The target is a DUF1987 domain-containing protein from a Bacteroidales bacterium.

Target sequence: MKDLRIEGTKYTPEIIFDCTNKHFSISGNSRPENADAFFKEVFNWFEINGEEVMKLDAVGLIIDLEYFNSSSSKQILNILYKLEYLNPNNTVIKWYYDDEDEEILDAGKEFEEVTSLSFEFHKKR

Starting nanobody, numbered sequentially along the chain: QVQLVESGGGLVQAGGSLRLSCAASGSITRIAEMGWYRQAPGKQRELVAAILLRRFIEYADSVKGRFTISRDNAKNTVYLQMNSLKPGDTAVYYCNLEILAFPGNEEYWGQGTQVTVSS

Backbone model:
């Protein structure tokens, strides 16, 4: 059983997927030069750990991004669809947004509209 | 089982405008991203513009401010409005559609439409 741990940088998010501790988060900023290449490790993790994700009684995915570009938006949506397929009934997307950043909130609302996942919208202080 | 048909290409003078259309047909269950790529002779295919859902739009730097991508989800159609055309915009333009699906996404390409910009 292996967790996914990617350290964040100025341009790429911190990513933690830990089934043992039931901690799932994507945080920071996402503007990688090649979003497909950066997120490939995330999708490889789903390939290896998908059955374990299916068995979880709770998946709370924290999305706490100050910024993400259009190519990252596609990767985020793909991650949401993976969770929708693997564990739709026990997955909650915890979408964090700064009160001053209507674009982050609006993006989360659009992702909620196109998925069947439960969302919680958390205003940051 | 998805087909993409591009239209709207042709010959135009520099400074002119063209509007490309790409209609998707077939078994379309969910469309996540539609876009336009172009390929000039001897060059690699490059992104021109892409739109994910309704709001996530990306443009190549070389076309920002001149080209506008839009989509009509009811018609499964994506458009590229090309203004202030330059000879360097001459290329075959390809429509691309990506359907998000499990276990993997499905990607489709049109056959291409020629855009030629004369000086």
């Amino acid at each position: 059983m292996k967790d996914l741990r990617i350290e964040g940088t100025k341009y790429t998010p911190e990513i933690i997927f830990d089934c043992t501790n039931k901690h799932f988060s994507i945080s920071g900023n996402s503007r990688p030069e090649n979003a497909d290449a950066f997120f490939k490790e995330v999708f490889n993790w789903f390939e290896i750990n998908g059955e374990e994700v299916m068995k979880l009684d709770a998946v709370g995915l924290i999305i706490d991004l100050e910024y993400f570009n259009s190519s990252s938006s596609k990767q985020i949506l793909n991650i949401l669809y993976k969770l929708e397929y693997l564990n739709p009934n026990n997955t909650v997307i915890k979408w964090y947004y700064d009160d001053e950043d209507e674009e982050i909130l609006d993006a989360g609302k659009e992702f909620e509209e196109v998925t069947s996942l439960s969302f919680e919208f958390h205003k940051k202080r | 089982q998805v087909q993409l048909v591009e239209s709207g290409g042709g010959l135009v003078q520099a400074g002119g405008s063209l509007r490309l259309s790409c209609a998707a047909s077939g078994s379309i269950t969910r469309i996540a991203e539609m876009g336009w790529y172009r390929q000039a002779p001897g060059k690699q295919r490059e992104l021109v513009a892409a739109i994910l859902l309704r709001r996530f739009i990306e443009y190549a730097d070389s076309v920002k401010g001149r080209f506008t991508i839009s989509r009509d989800n009811a018609k499964n159609t994506v458009y590229l409005q090309m203004n202030s055309l330059k000879p360097g915009d001459t290329a075959v333009y390809y429509c691309n559609l990506e359907i998000l699906a499990f276990p993997g996404n499905e990607e489709y390409w049109g056959q291409g439409t020629q855009v030629t910009v004369s000086s």

The structures and effects described here are predictions from a structural model, plausible but not verified by measurement.

Step 1 makes the edit Leu100Lys in the binder's CDR3, which is predicted to be harmful. Leucine rests against Leu77, Asn78 and Tyr81 on a target helix, whereas lysine keeps only Tyr81, and binder Asn105 loses its hydrogen bond to target Asn78. A charged side chain probably suits this largely nonpolar patch poorly. The starting design remains the reference, the best design so far, on which each new step is built and against which it is judged.

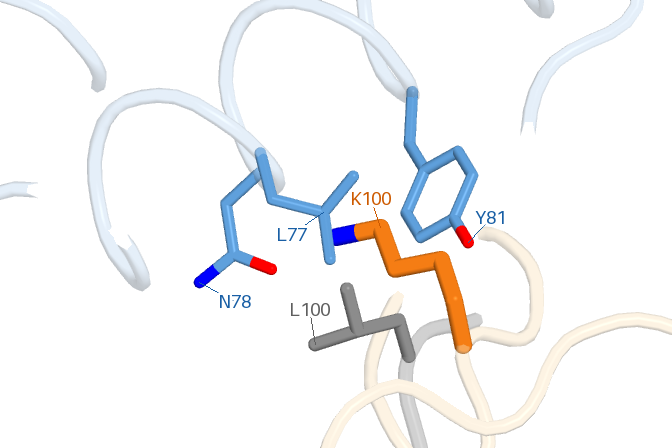
Leu100Lys beside target Leu77, Asn78 and Tyr81, with the old side chain gray, the new one orange and the target's residues blue. Dashes in these pictures mark polar contacts in a single prediction; the text counts only contacts that most of the models share.

Step 2 tries Ile99Leu, also in CDR3, and the edit is predicted to be harmless. Neither side chain holds a steady contact with the target, which may explain the indifference. A hydrogen bond appears between binder Arg30 and the backbone of target Val114 without evident benefit, and the reference is unchanged.

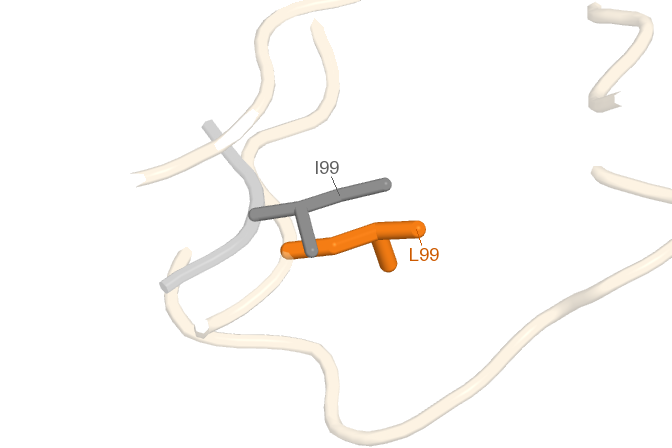
Ile99Leu, with no target residue near enough to be drawn.

Step 3 combines Leu52Phe and Arg54Pro in CDR2 with Phe102Met in CDR3. Together they are predicted to be harmful. Arg54 has a salt bridge to target Glu113 and a backbone hydrogen bond to Glu110, while proline, lacking both charge and a backbone NH, only grazes Glu110. Binder position 52 trades target Ser73 for Leu77, and position 102 leaves target Lys82 and Tyr85 for Phe43. Any of these changes could carry the cost, and none is kept.

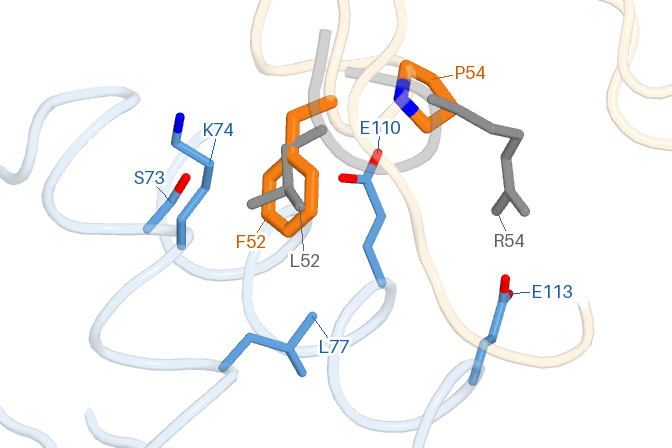
Leu52Phe and Arg54Pro with target Ser73, Lys74, Leu77, Glu110 and Glu113.

Step 4 pairs Glu33Gly in CDR1 with Arg54Ser, a combination predicted to be harmful. Glycine gives up the salt bridge to target Lys74. Serine still hydrogen-bonds to target Glu110 but cannot replace the salt bridge to Glu113. Lost charge pairing is a plausible cause, though the two edits cannot be separated. Both are dropped.

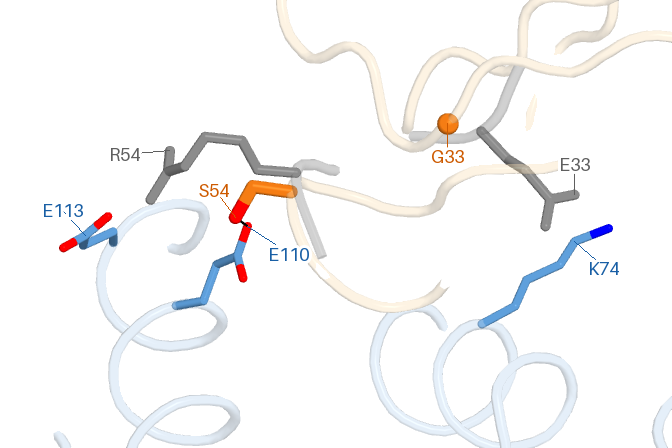
Arg54Ser and Glu33Gly with target Lys74, Glu110 and Glu113.

In step 5, Glu58Ser in CDR2 is predicted to make little difference. The glutamate only brushes target Ser70 and Ser71, and the serine only brushes Ser70, so there seems to be little to lose or gain. The reference keeps Glu58.

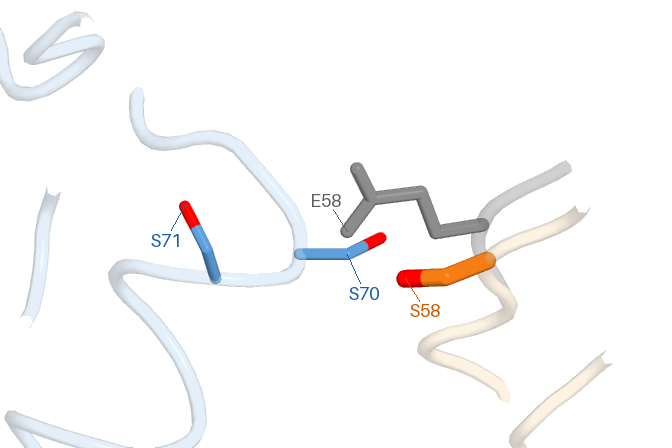
Glu58Ser beside target Ser70 and Ser71.

Step 6 introduces Pro103Tyr in CDR3, with a neutral predicted effect. Proline makes glancing contact with target Lys82, whereas tyrosine hydrogen-bonds to Tyr85. Binder Phe102 also gains a backbone hydrogen bond to target Lys82, but binder Asn105 loses its bond to target Asn78. The gains and the loss may offset each other, and the edit is not adopted.

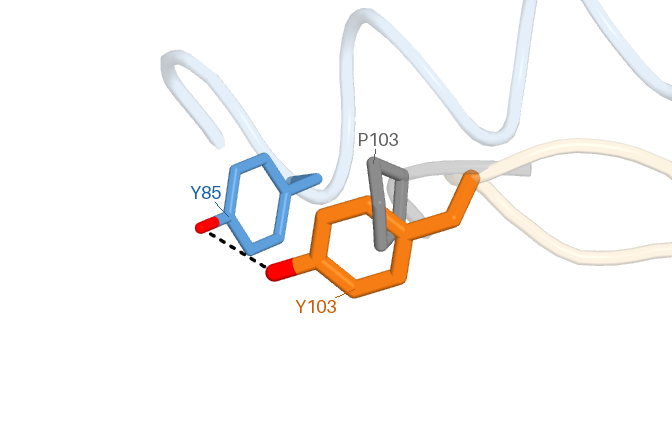
Pro103Tyr beside target Tyr85.

Step 7 joins Arg54Gly to Leu100Phe, and the pair is predicted to be helpful. Phenylalanine keeps leucine's contacts with target Leu77, Asn78 and Tyr81 and extends to Lys74. Nearby, binder Ile31 settles against target Leu77 and binder Glu33 against target Lys74. Glycine gives up the arginine's hold on target Glu110 and Glu113, and other contacts lapse, including that of binder Arg30 with target Tyr81. Broader packing along the helix may outweigh these losses, although neither edit is tested alone. Both enter the new reference.

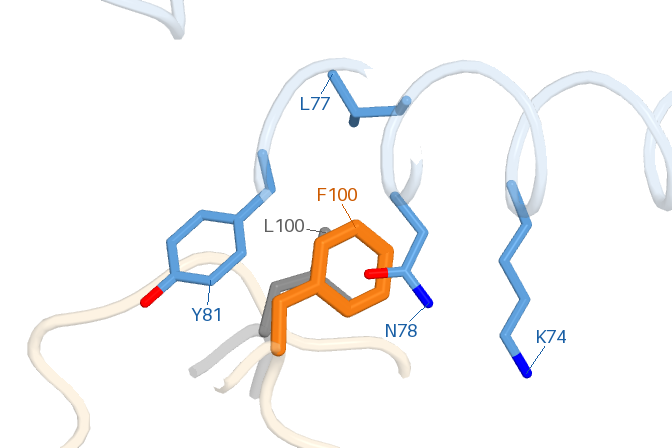
Leu100Phe with target Lys74, Leu77, Asn78 and Tyr81.

Step 8 edits all three CDRs through Arg30Glu, Phe56Ser and Ala101Phe. This set is predicted to be very harmful and is discarded. The variant cannot be placed reliably on the target, so only the old contacts offer clues. Phe56 lies against target Ser73, Ala107, Glu110 and Phe111, a surface serine is probably too small to cover. The other edits may contribute, since Arg30 sits near target Tyr81 and Ala101 makes a backbone hydrogen bond to target Lys82.

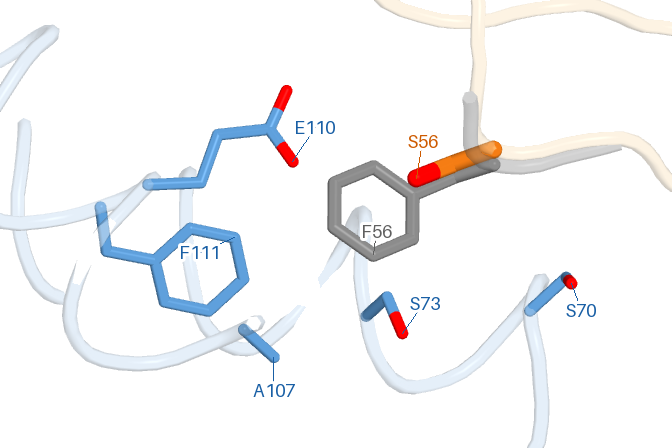
Phe56Ser, with the variant laid onto the reference pose, among target Ser70, Ser73, Ala107, Glu110 and Phe111.

Step 9 makes Ala32Asn in CDR1 along with the reversion Phe100Leu, and the prediction is strongly harmful. Again no dependable binding pose emerges. The reversion removes the ring that spans target Lys74, Leu77, Asn78 and Tyr81, while asparagine adds a polar group where alanine has no lasting contact. Because the starting design does adopt a pose with Leu100, the reversion alone seems an incomplete explanation. The reference stands.

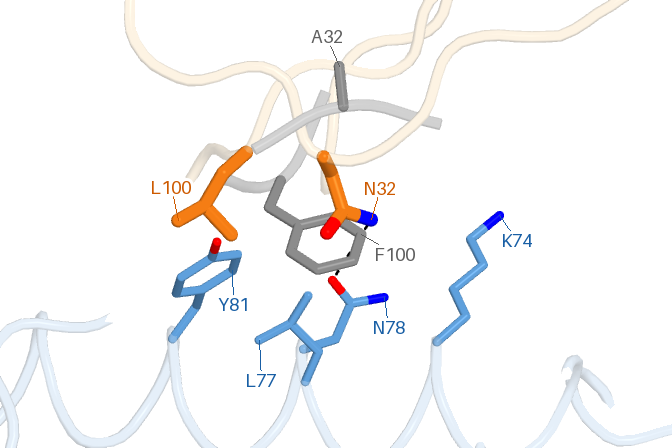
Phe100Leu and Ala32Asn with target Lys74, Leu77, Asn78 and Tyr81.

In step 10, Ala32Leu alone is predicted to be helpful. Unlike alanine, leucine reaches target Leu77, Asn78 and Tyr81. Binder Phe100 shifts along the helix to target Tyr81, Lys82 and Tyr85, and binder Arg30 regains its packing against Tyr81. Although binder Ile31 lets go of target Leu77, the leucine and phenylalanine together appear to bury a longer stretch of the helix. The design with Leu32 becomes the reference.

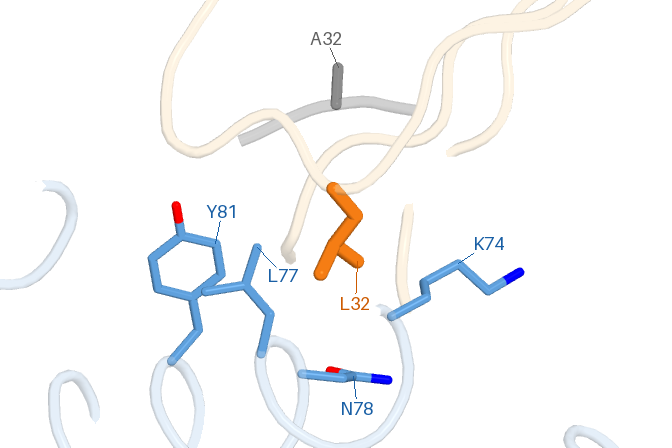
Ala32Leu with target Lys74, Leu77, Asn78 and Tyr81.

Step 11 brings together Arg30Trp, Ile57Ser in CDR2 and Phe100Tyr, which are predicted to be very harmful. Tryptophan lies against target Tyr81, Glu84 and Tyr85, but replaces the salt bridge to Glu84 with a hydrogen bond. Position 57 loses its backbone hydrogen bond to target Ser70. Tyr100 contacts target Asn78 instead of Tyr85, and binder Phe102 comes away from target Phe46 and Tyr85. With changes so widespread, no single edit can be blamed, and all are dropped.

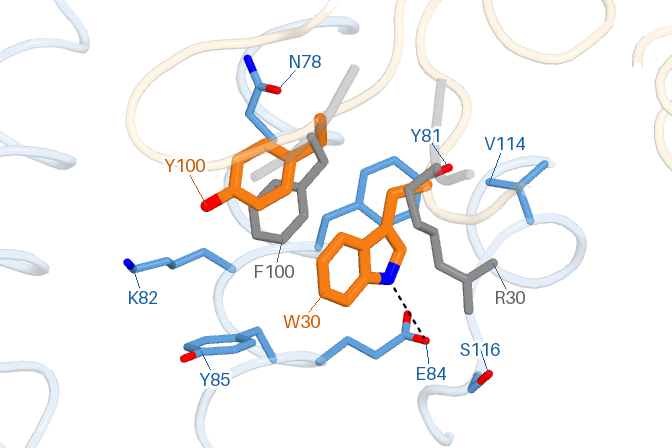
Phe100Tyr and Arg30Trp with target residues including Asn78, Tyr81, Lys82, Glu84 and Tyr85.

Step 12, Asn105Asp in CDR3, is predicted to be harmless. Aspartate turns a faint contact with target Asn78 into a hydrogen bond, while binder Phe56 and Glu98 gain packing against target Phe68 and Lys74, respectively. The contacts do not explain why these gains bring no benefit. Asn105 stays.

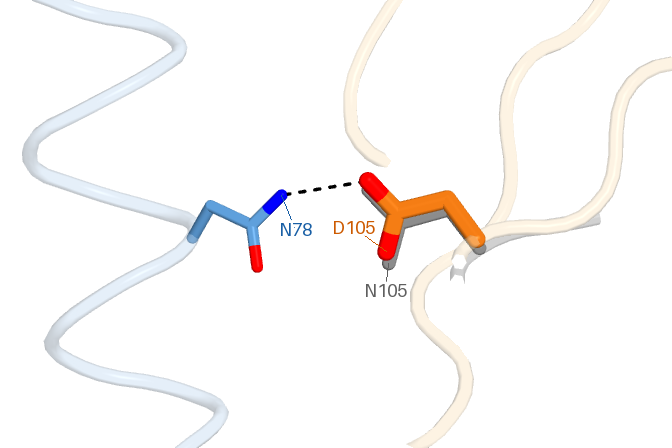
Asn105Asp beside target Asn78.

Step 13 combines Thr29Phe in CDR1 with Leu52Ile and Phe102His. The set is predicted to be helpful. Phe102 lies against target Phe46, Lys82, Tyr85 and Leu86; the smaller, polar histidine keeps Tyr85 and hydrogen-bonds to Lys82. Ile52 retains target Lys74 but not Ser73 or Leu77, and position 29 has no steady contact before or after. Elsewhere, binder Arg30 adds packing against target Glu84, binder Asn105 bonds to target Asn78 again, and binder Phe56 exchanges target Ala107 for Phe68. Better polar pairing may contribute, but the credit belongs to the whole set, which passes into the new reference.

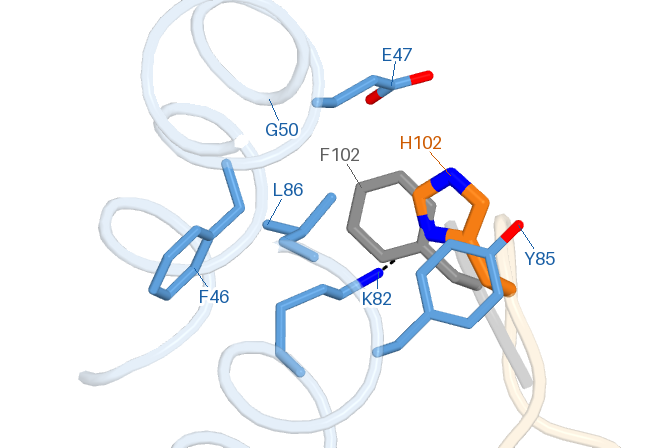
Phe102His with target Phe46, Glu47, Gly50, Lys82, Tyr85 and Leu86.

Step 14 applies Arg30Leu, Phe56Met and, in CDR3, Glu98Gly, with an effect predicted to be severely harmful. The variant's position on the target is too uncertain to read contacts from. The edits remove the charges that pair with target Glu84 and Lys74, as well as the ring that rests on target Phe68, Ser70 and Ser73. Losing these anchors together may be more than the interface can bear. None of the edits is retained.

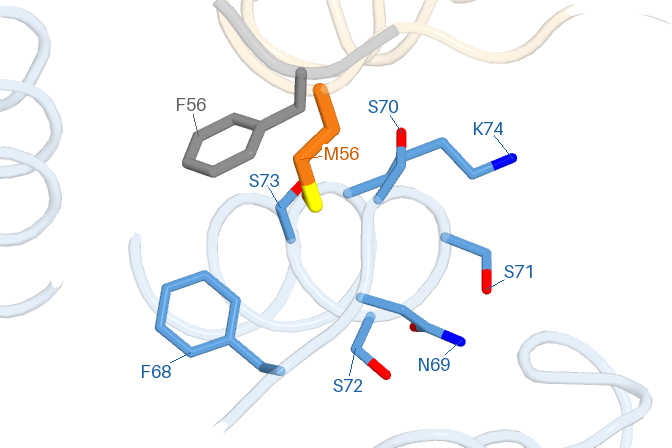
Phe56Met, with the variant laid onto the reference pose, beside target residues Phe68 through Lys74.

In step 15, Arg55His in CDR2 is predicted to be harmless. Arginine lies along target Asp106, Ala107 and Glu110 and forms a salt bridge with Glu110, whereas histidine offers a hydrogen bond to that residue. Binder Leu53 gains packing against target Glu110 and binder Ile57 a backbone hydrogen bond to target Ser70, which may compensate. The reference keeps Arg55.

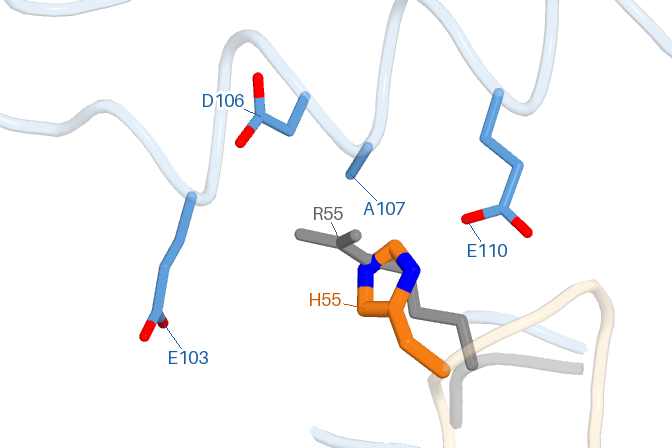
Arg55His with target Glu103, Asp106, Ala107 and Glu110.

Step 16 pairs Ile57Val with Phe100Gly, and the result is predicted to be very harmful. Valine, like isoleucine, only skims target Ser70. Glycine removes the ring that covers target Tyr81, Lys82 and Tyr85, leaving faint contacts with Asn78 and Tyr81. That lost packing is the likelier cause, though it is not isolated, and new backbone hydrogen bonds from binder Ile31 and Ala101 do not rescue the design. The reference is unchanged.

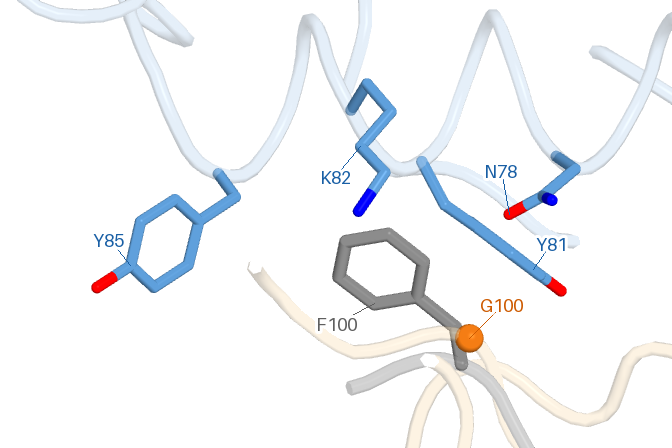
Phe100Gly with target Asn78, Tyr81, Lys82 and Tyr85.

Step 17 makes Glu33Asp and Phe56Tyr, together predicted to be highly harmful. Aspartate preserves both the packing and the salt bridge with target Lys74. Tyrosine, however, leaves target Phe68, Ser70 and Ser73 and merely grazes Glu110, while binder Arg55 loses its packing against target Asp106. The contacts suggest that the added hydroxyl fits this site poorly, although the shorter acid may also matter. Neither edit is kept.

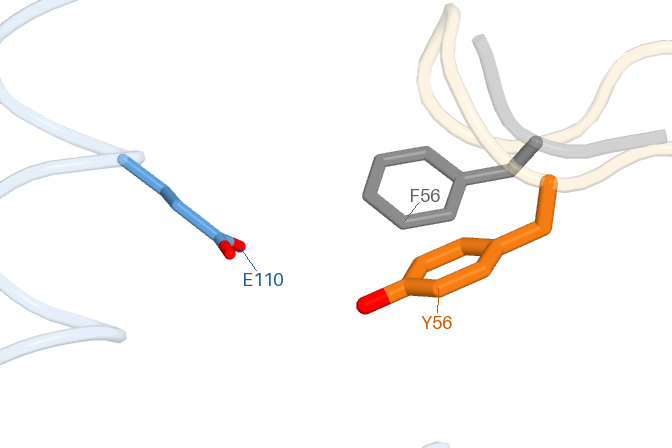
Phe56Tyr near target Glu110, with the reference binder laid onto the variant's pose.

Step 18 combines Glu33Thr, Arg55Leu and Ile57Glu, which are predicted to be harmful. Threonine still touches target Lys74, and leucine still touches target Ala107 and Glu110, but neither can form the salt bridge of the residue it replaces. Glu57 finds no steady partner. Lost charge pairing is again a reasonable inference, though step 15 suggests that the bridge at position 55 is dispensable by itself. These edits are set aside.

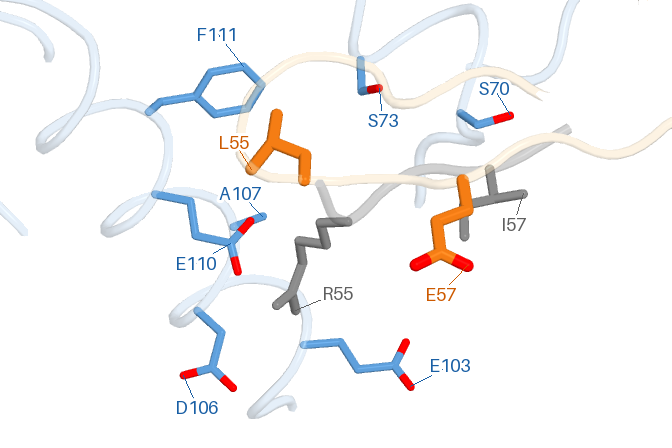
Arg55Leu and Ile57Glu with target residues including Ser70, Asp106, Ala107 and Glu110.

The best design overall is the reference from step 13, which is predicted to be far better than the start. It carries Thr29Phe, Ala32Leu, Leu52Ile, Arg54Gly, Leu100Phe and Phe102His, and its interface is modelled with confidence.

Final sequence: QVQLVESGGGLVQAGGSLRLSCAASGSIFRILEMGWYRQAPGKQRELVAAIILGRFIEYADSVKGRFTISRDNAKNTVYLQMNSLKPGDTAVYYCNLEIFAHPGNEEYWGQGTQVTVSS

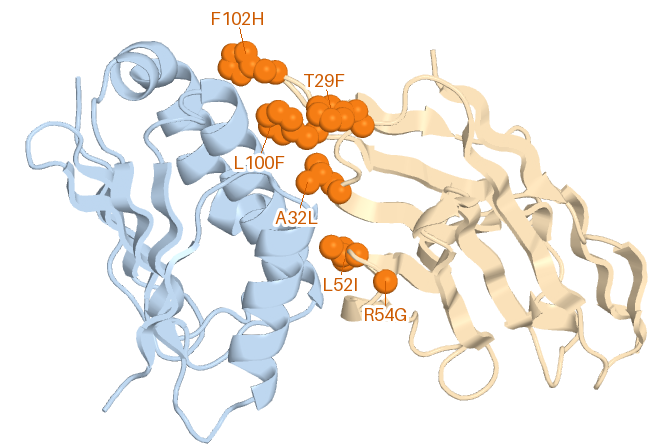
The whole final complex, with the target pale blue, the binder pale orange and the side chains that differ from the start as orange spheres.

For this target, the predictions favor a binder that covers the helix face from Leu77 to Tyr85 with substantial nonpolar side chains. Leucine at binder position 32, the only edit predicted to help on its own, covers target Leu77, Asn78 and Tyr81, and phenylalanine at position 100 continues over target Tyr81, Lys82 and Tyr85. In CDR2, phenylalanine is favored at position 56, against target Phe68, Ser70 and Ser73. Binder Leu53, never edited, adds nonpolar contact with target Leu77, Phe111 and Val114.

Around this core, the predictions favor complementary polar groups: acids at binder positions 33 and 98 for target Lys74, arginine at 30 for target Glu84, and arginine or histidine at 55 for target Glu110. Histidine at 102 fits beside target Lys82 and Tyr85. Most of these preferences rest on combined edits and are correspondingly less certain.

The predictions argue against lysine at binder position 100 and, from combined edits, against shrinking that ring, replacing Phe56 even with tyrosine, or removing the charges that face target Lys74 and Glu84. The single edits at binder positions 58, 99, 103 and 105 change little even when they add a hydrogen bond, so broader nonpolar coverage of the helix appears to be worth more than an extra polar contact at the rim.